The starting design is a 77-residue minibinder that lays two helices against the strands and neighboring loops of its target, a bacterial DUF4440 domain-containing protein.

Target: MTRVTVAALSLVLGTALLAHAQESGLESTIARFAASWNRGDAGTIASFVASAGVSLELDDGPAGPLGSRQAAAALRRMFEGHETVSVRPGTVRIVGGAPQRAYGQLDWRVRARGTTVTERRTVFIALVREPAGWRITHIRLLR

Starting design: SEERAALERIKAELEDLADRLEQRAFNAPYEFFDDDDDDDDEEVEEAYQEYLQRLYDALDVVFNLIVLVDELIEALQ

Predicted starting complex, target first:
Amino acid sequence: MTRVTVAALSLVLGTALLAHAQESGLESTIARFAASWNRGDAGTIASFVASAGVSLELDDGPAGPLGSRQAAAALRRMFEGHETVSVRPGTVRIVGGAPQRAYGQLDWRVRARGTTVTERRTVFIALVREPAGWRITHIRLLR
Amino acid sequence: SEERAALERIKAELEDLADRLEQRAFNAPYEFFDDDDDDDDEEVEEAYQEYLQRLYDALDVVFNLIVLVDELIEALQ
């Protein structure tokens, strides 16, 4: 009785700890991605690219899957044309499977350089869980 | 075996479905927010978010089904 009760409690605690760690890691990744997007730091953003590459859909059209180097170059070009006002993470959803995936959005307030009009754009991201952490598989710049 | 081959086909169909649902999620904003002023409408935004969550619910189910089909294939090898 006591041994089974201790084993059951240990399993429940272990499961809860793993779920918290996964949530915490994803939130941290999203926050760092958003901060890097806010700074226009294409190199740091490219460090989140999944091992299989990232698919980009930016203002110049679809590209990919790209490796880290190519993704950084594409993102640099995009940031050179824009002035960021703010970036806010939106709701993030984890879905099951092996590997796990997640989807999220950023609210990007931005001006095209040479203009005075601030626009709201959505940055849609898809992520996959890799052994080293959450990695980005898709970035789509929406209107 | 015939059973394993059938399960592999089922898996391929589920993978194709997951891809299509993912594409719908990626393209959902274009279904709700045309080039007009609709993007500021609270009711349209709420409908978009609700639709998006339903797509994520479906993706969650499909990805878990793929895991189960993989387990069945392994059990039959």

All structures and binding effects here are computed, so experiments might show otherwise.

On the binder's first helix, Phe26 rests against target Phe124, Ala126, His138 and Arg140. The second helix runs from target Gln105, past Arg93, Tyr103 and Val95, to the loop at Gly97. Each mutant carries substitutions in the binder and is compared with the parent sequence, the best design so far.

The first mutant changes Leu59, which leans on target Tyr103 from the second helix, to Phe. Predicted affinity is severely compromised. No reliable bound arrangement emerges, perhaps because a rigid ring does not fit the space that leucine fills.

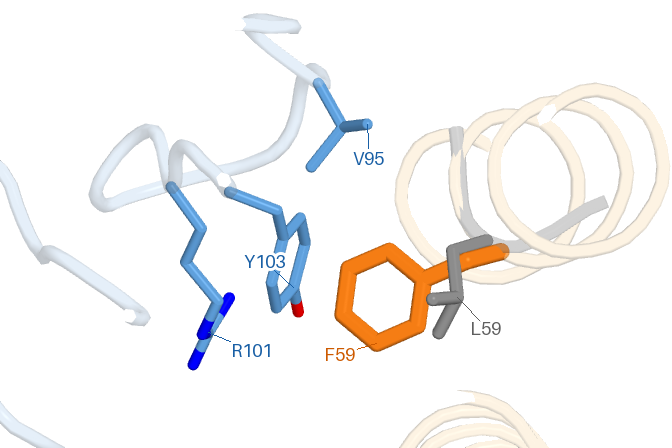
Leu59 to Phe overlaid on the parent's pose near target Val95, Arg101 and Tyr103, with the old side chain gray, the new one orange and target residues blue. In every panel, a dashed line is a polar contact in that particular model; the description keeps to bonds found in a majority of the models.

Next come Pro29 to Ile, Phe33 to Asp and Asp60 to Gln, at positions that touch target Leu142, Arg143, and Val95 and Gly96, respectively. Following these substitutions, the binder is expected to hold far less tightly. It cannot be placed with confidence, and no single change can be blamed.

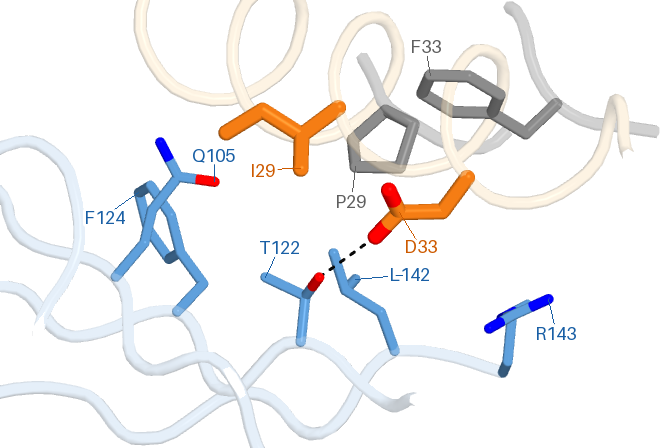
Pro29 to Ile and Phe33 to Asp, with target Phe124, Leu142 and Arg143.

Another mutant combines Gln23 to Phe, Gln53 to Phe and Phe63 to Leu. Gln23 grazes target Arg140, Gln53 hydrogen-bonds to target Arg93, and Phe63 covers target Val95 and Arg101. The combination impairs modelled binding. Phe23 finds no lasting partner, Phe53 only brushes target Arg93, and Leu63 meets target Gly96 and Arg101. The lost hydrogen bond and Val95 packing may outweigh new polar contacts from binder Glu22 and Tyr30.

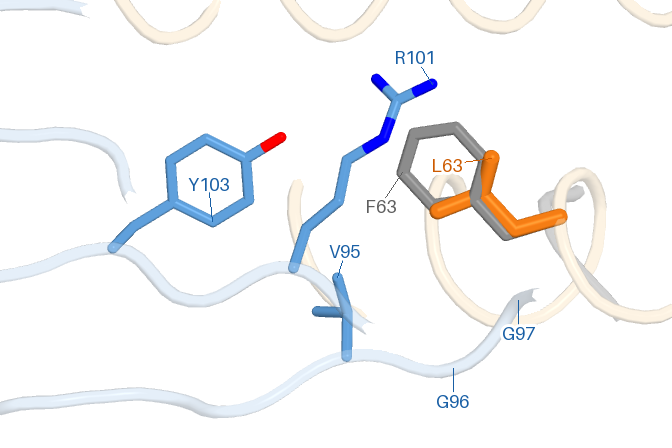
Phe63 to Leu, with target Val95, Gly96 and Arg101.

In the loop between the helices, Phe33 to Tyr adds a hydroxyl to a ring lying against target Arg143. Predicted affinity is essentially unaltered. The tyrosine keeps no steady contact, suggesting that the original one contributes little.

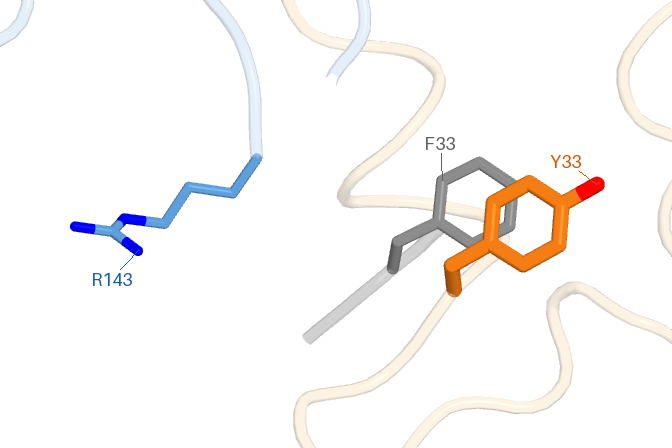
Phe33 to Tyr, with target Arg143.

Phe33 to Leu replaces that same ring beside target Arg143 with a branched chain. This binder is expected to hold about as tightly as the parent sequence. Leucine also fails to settle on the target, again pointing to a dispensable contact. Phe33 stays.

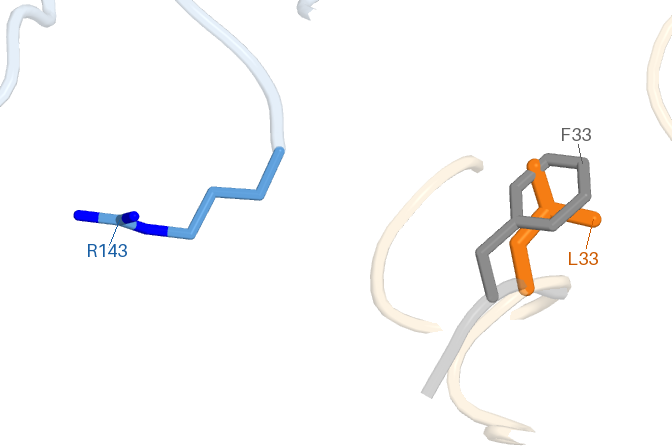
Phe33 to Leu, with target Arg143.

Tyr56 to Lys alters a second-helix residue nestled against target Arg93 and Tyr103. The substitution greatly impairs computed binding. No dependable pose remains, plausibly because lysine gives up a flat packing surface and brings positive charge next to an arginine.

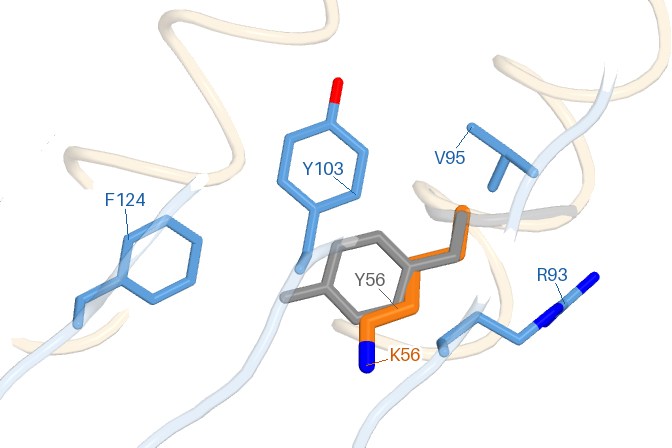
Tyr56 to Lys overlaid on the parent's pose, with target Arg93, Tyr103 and Phe124.

Asp60 to Ser shortens a residue that touches target Val95 and hydrogen-bonds to the backbone of target Gly96. Predicted affinity is compromised. Serine keeps the packing but loses the bond, probably for lack of reach. New contacts from binder Phe63 to target Gly96 and Gly97 apparently do not compensate.

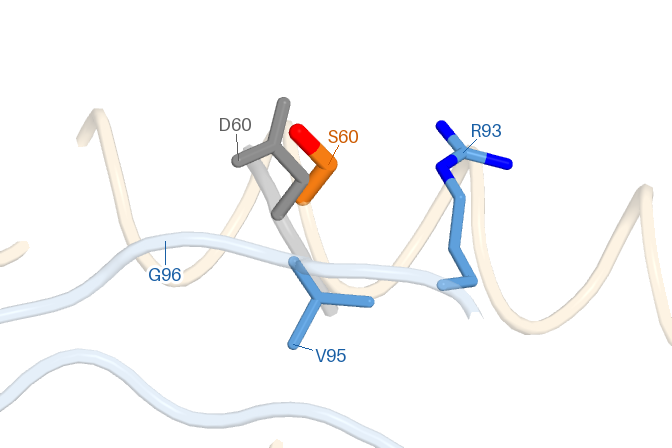
Asp60 to Ser, with target Arg93, Val95 and Gly96.

Late in the first helix, Pro29 to His changes a residue resting on target Leu142. Following this substitution, the binder is expected to hold more tightly. Histidine reaches both Leu142 and Arg143 of the target, though the latter contact does not persist in later models. Removing proline may also ease the helix. His29 enters the parent sequence.

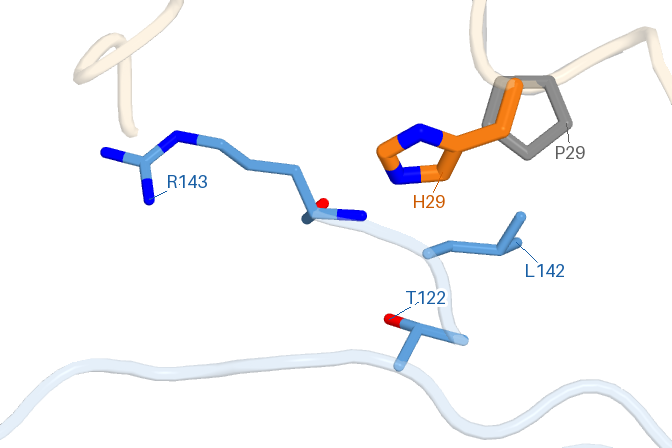
Pro29 to His, with target Thr122, Leu142 and Arg143.

Tyr48 to Arg replaces a second-helix residue that hydrogen-bonds to target Gln105. The change impairs modelled binding. Arginine preserves that bond, but neighboring binder Gln49 loses its own bond to Gln105, so the cost may be indirect.

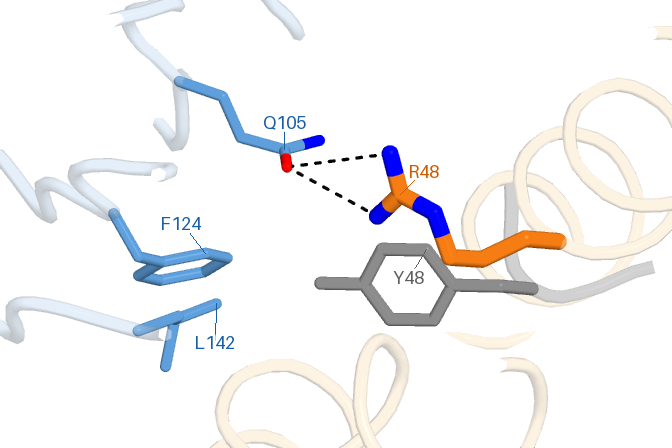
Tyr48 to Arg, with target Gln105, Phe124 and Leu142.

Tyr56 to Lys returns, now alongside His29, again removing the ring that meets target Arg93 and Tyr103. Predicted affinity falls sharply. The binder again has no convincing placement, so His29 does not appear to offset the damage.

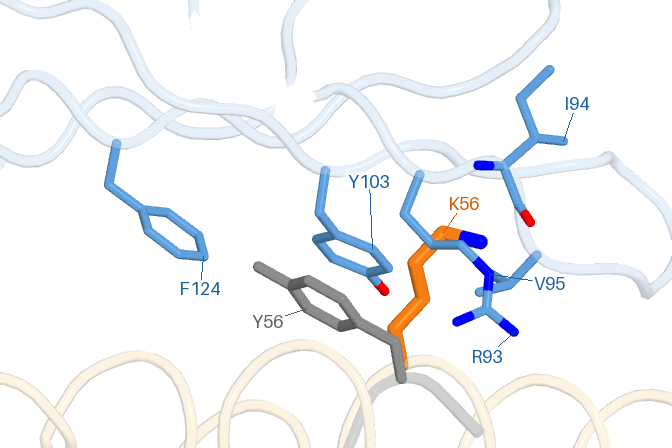
Tyr56 to Lys overlaid on the parent's pose, with target Arg93, Val95 and Tyr103.

Tyr56 to Phe removes just the hydroxyl from the ring against target Arg93 and Tyr103. This binder is expected to grip more tightly. Phenylalanine retains both contacts and adds target Phe124. Together with the lysine results, this suggests a site suited to a nonpolar ring. Phe56 is carried forward.

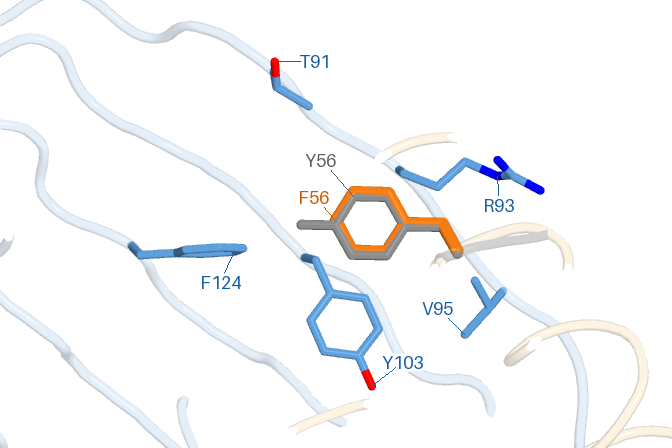
Tyr56 to Phe, with target Arg93, Tyr103 and Phe124.

His29 to Phe, Asp34 to Glu and Gln49 to Asn arrive together. His29 touches target Leu142, loop residue Asp34 has no regular partner, and Gln49 hydrogen-bonds to target Thr91 and Gln105. The set impairs computed binding. Phe29 spreads across target Thr122, Leu142 and Arg143, and Glu34 stays free, while the shorter Asn49 loses both bonds. That loss is a plausible cause, although it is not tested alone.

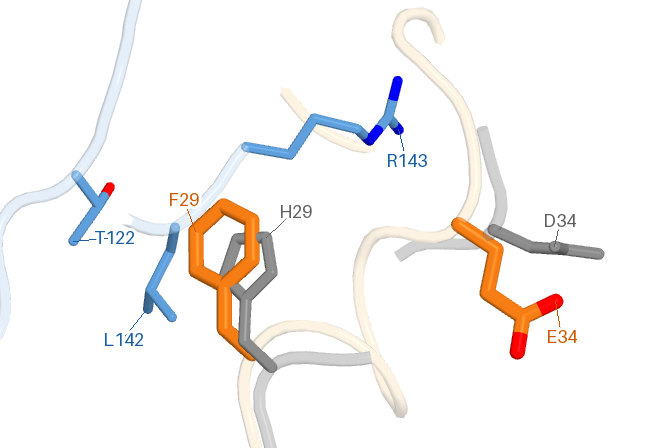
His29 to Phe and Asp34 to Glu, with target Thr122, Leu142 and Arg143.

The next mutant carries Phe26 to Gln, Asp34 to Gly and Leu59 to Met. Phe26 occupies the patch around target Phe124 and His138, Asp34 is unengaged, and Leu59 meets target Tyr103. Predicted affinity is severely compromised. Losing the Phe26 ring could explain this, but there is no trustworthy pose, and the other changes may contribute.

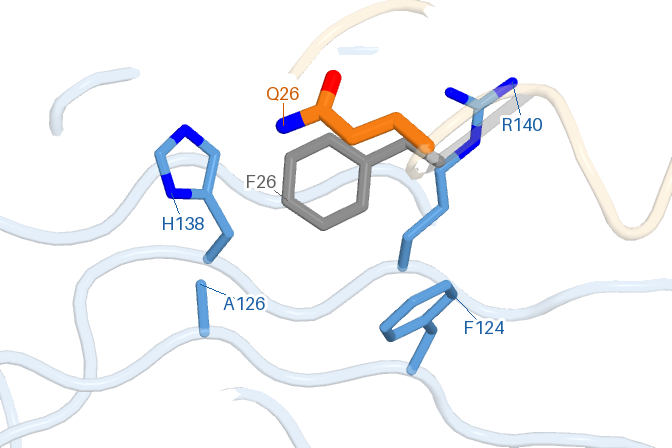
Phe26 to Gln overlaid on the parent's pose, with target Phe124, Ala126, His138 and Arg140.

Phe63 to Tyr adds a hydroxyl to the second-helix ring over target Val95 and Arg101. The mutant is expected to bind about as tightly as the parent sequence. Both contacts survive, and the hydroxyl seems to add nothing. Phe63 is retained.

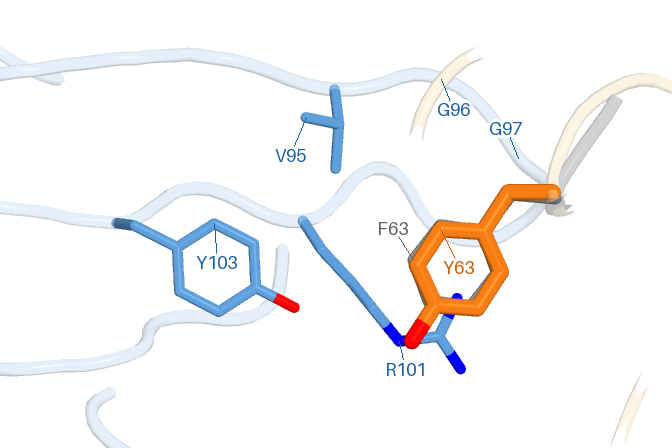
Phe63 to Tyr, with target Val95 and Arg101.

Leu52 to Ala trims a second-helix side chain that presses on target Phe124. This greatly impairs modelled binding. Alanine merely skims target Arg93, binder Asp57 loses its salt bridge to that arginine, and binder Gln49 trades its bond to target Gln105 for bonds to Arg93. Binder Phe56 also picks up target Val95. Leucine's bulk probably keeps the helix seated for its neighbors' interactions.

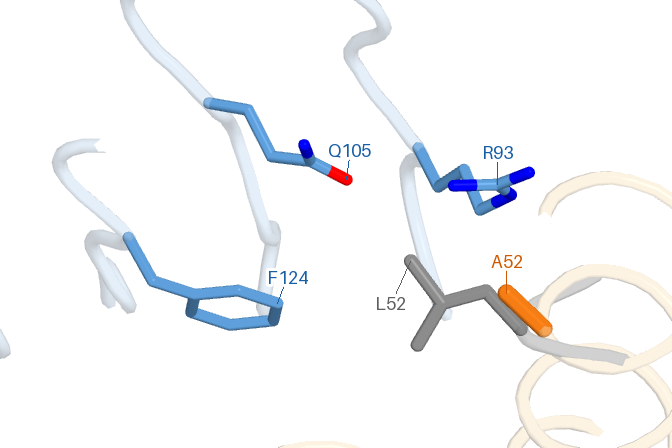
Leu52 to Ala, with target Arg93, Gln105 and Phe124.

Glu22 to Asp, Phe26 to Tyr and Phe56 to Ala span both helices. Glu22 touches and hydrogen-bonds to target Tyr103, Phe26 lies on target Phe124 and its neighbors, and Phe56 contacts target Arg93, Tyr103 and Phe124. Predicted affinity drops steeply. No credible pose results. Losing the ring at position 56 would fit the lysine results, but its share cannot be separated.

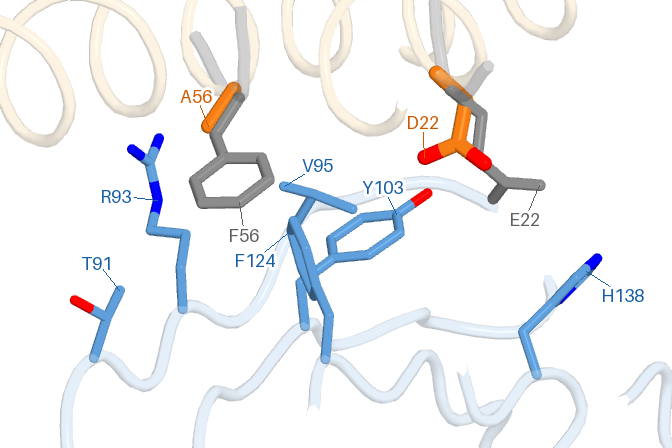
Phe56 to Ala and Glu22 to Asp overlaid on the parent's pose, with target Arg93, Tyr103, Phe124 and His138.

Gln23 to Glu and Phe32 to Tyr on the first helix accompany Leu76 to Ala near the chain's end. None of the old residues contacts the target consistently. Following these substitutions, the binder is expected to hold more tightly. Glu23 forms a salt bridge with target Arg140, which loses its hydrogen bond to binder Asn27, while Tyr32 and Ala76 remain unengaged. The charge pair is the likeliest explanation, though no mutant isolates it. All three substitutions are kept.

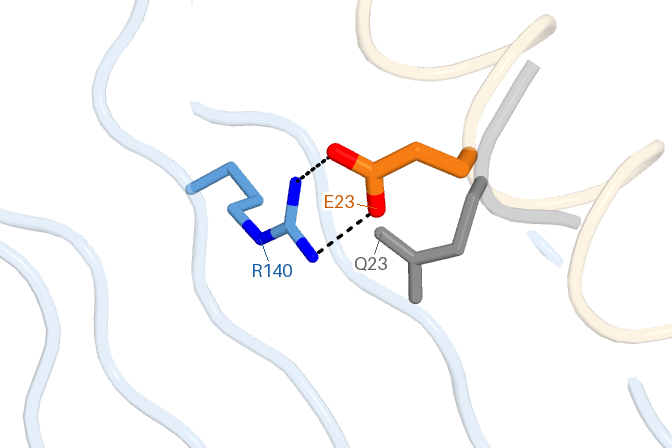
Gln23 to Glu, with target Arg140.

The best design overall thus carries Gln23 to Glu, Pro29 to His, Phe32 to Tyr, Tyr56 to Phe and Leu76 to Ala. It is predicted to bind far better than the starting design, with a confidently modelled interface.

Final design: SEERAALERIKAELEDLADRLEERAFNAHYEYFDDDDDDDDEEVEEAYQEYLQRLFDALDVVFNLIVLVDELIEAAQ

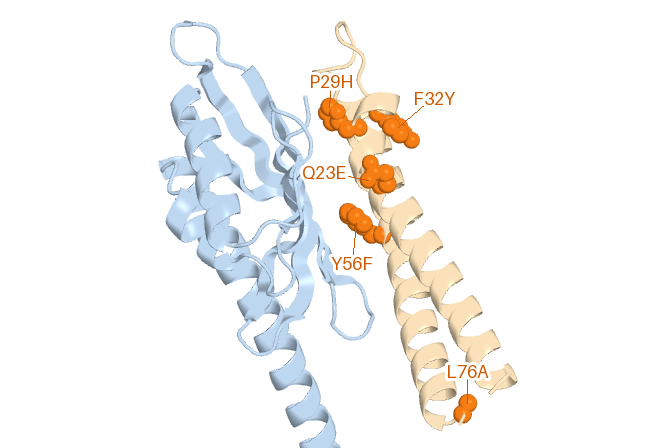
The final complex, with the target pale blue, the binder pale orange and side chains that differ from the start as orange spheres.

Against this target, the predictions favor a nonpolar core of binder Phe26, Leu52, Phe56 and Leu59 over target Tyr103 and Phe124. Position 56 does best with a plain aromatic ring, while leucine is preferred to alanine at 52 and to phenylalanine at 59. Support for Phe26 comes only from its contacts and from combined substitutions.

Around that core, they favor acidic binder residues facing target arginines: Glu23 with Arg140, Asp57 with Arg93 and, in the final model, Asp40 with Arg120. They also favor keeping the hydrogen bonds from binder Glu22 to target Tyr103, from Tyr48 and Gln49 to target Gln105, from Gln53 to target Arg93, and from Asp60 to the target Gly96 backbone. Histidine is preferred to proline at binder position 29, position 63 accepts Phe or Tyr, and position 33 tolerates Phe, Tyr or Leu. The changes to avoid are positive charges at 48 or 56, loss of core packing, and shortening polar side chains until they no longer reach their partners.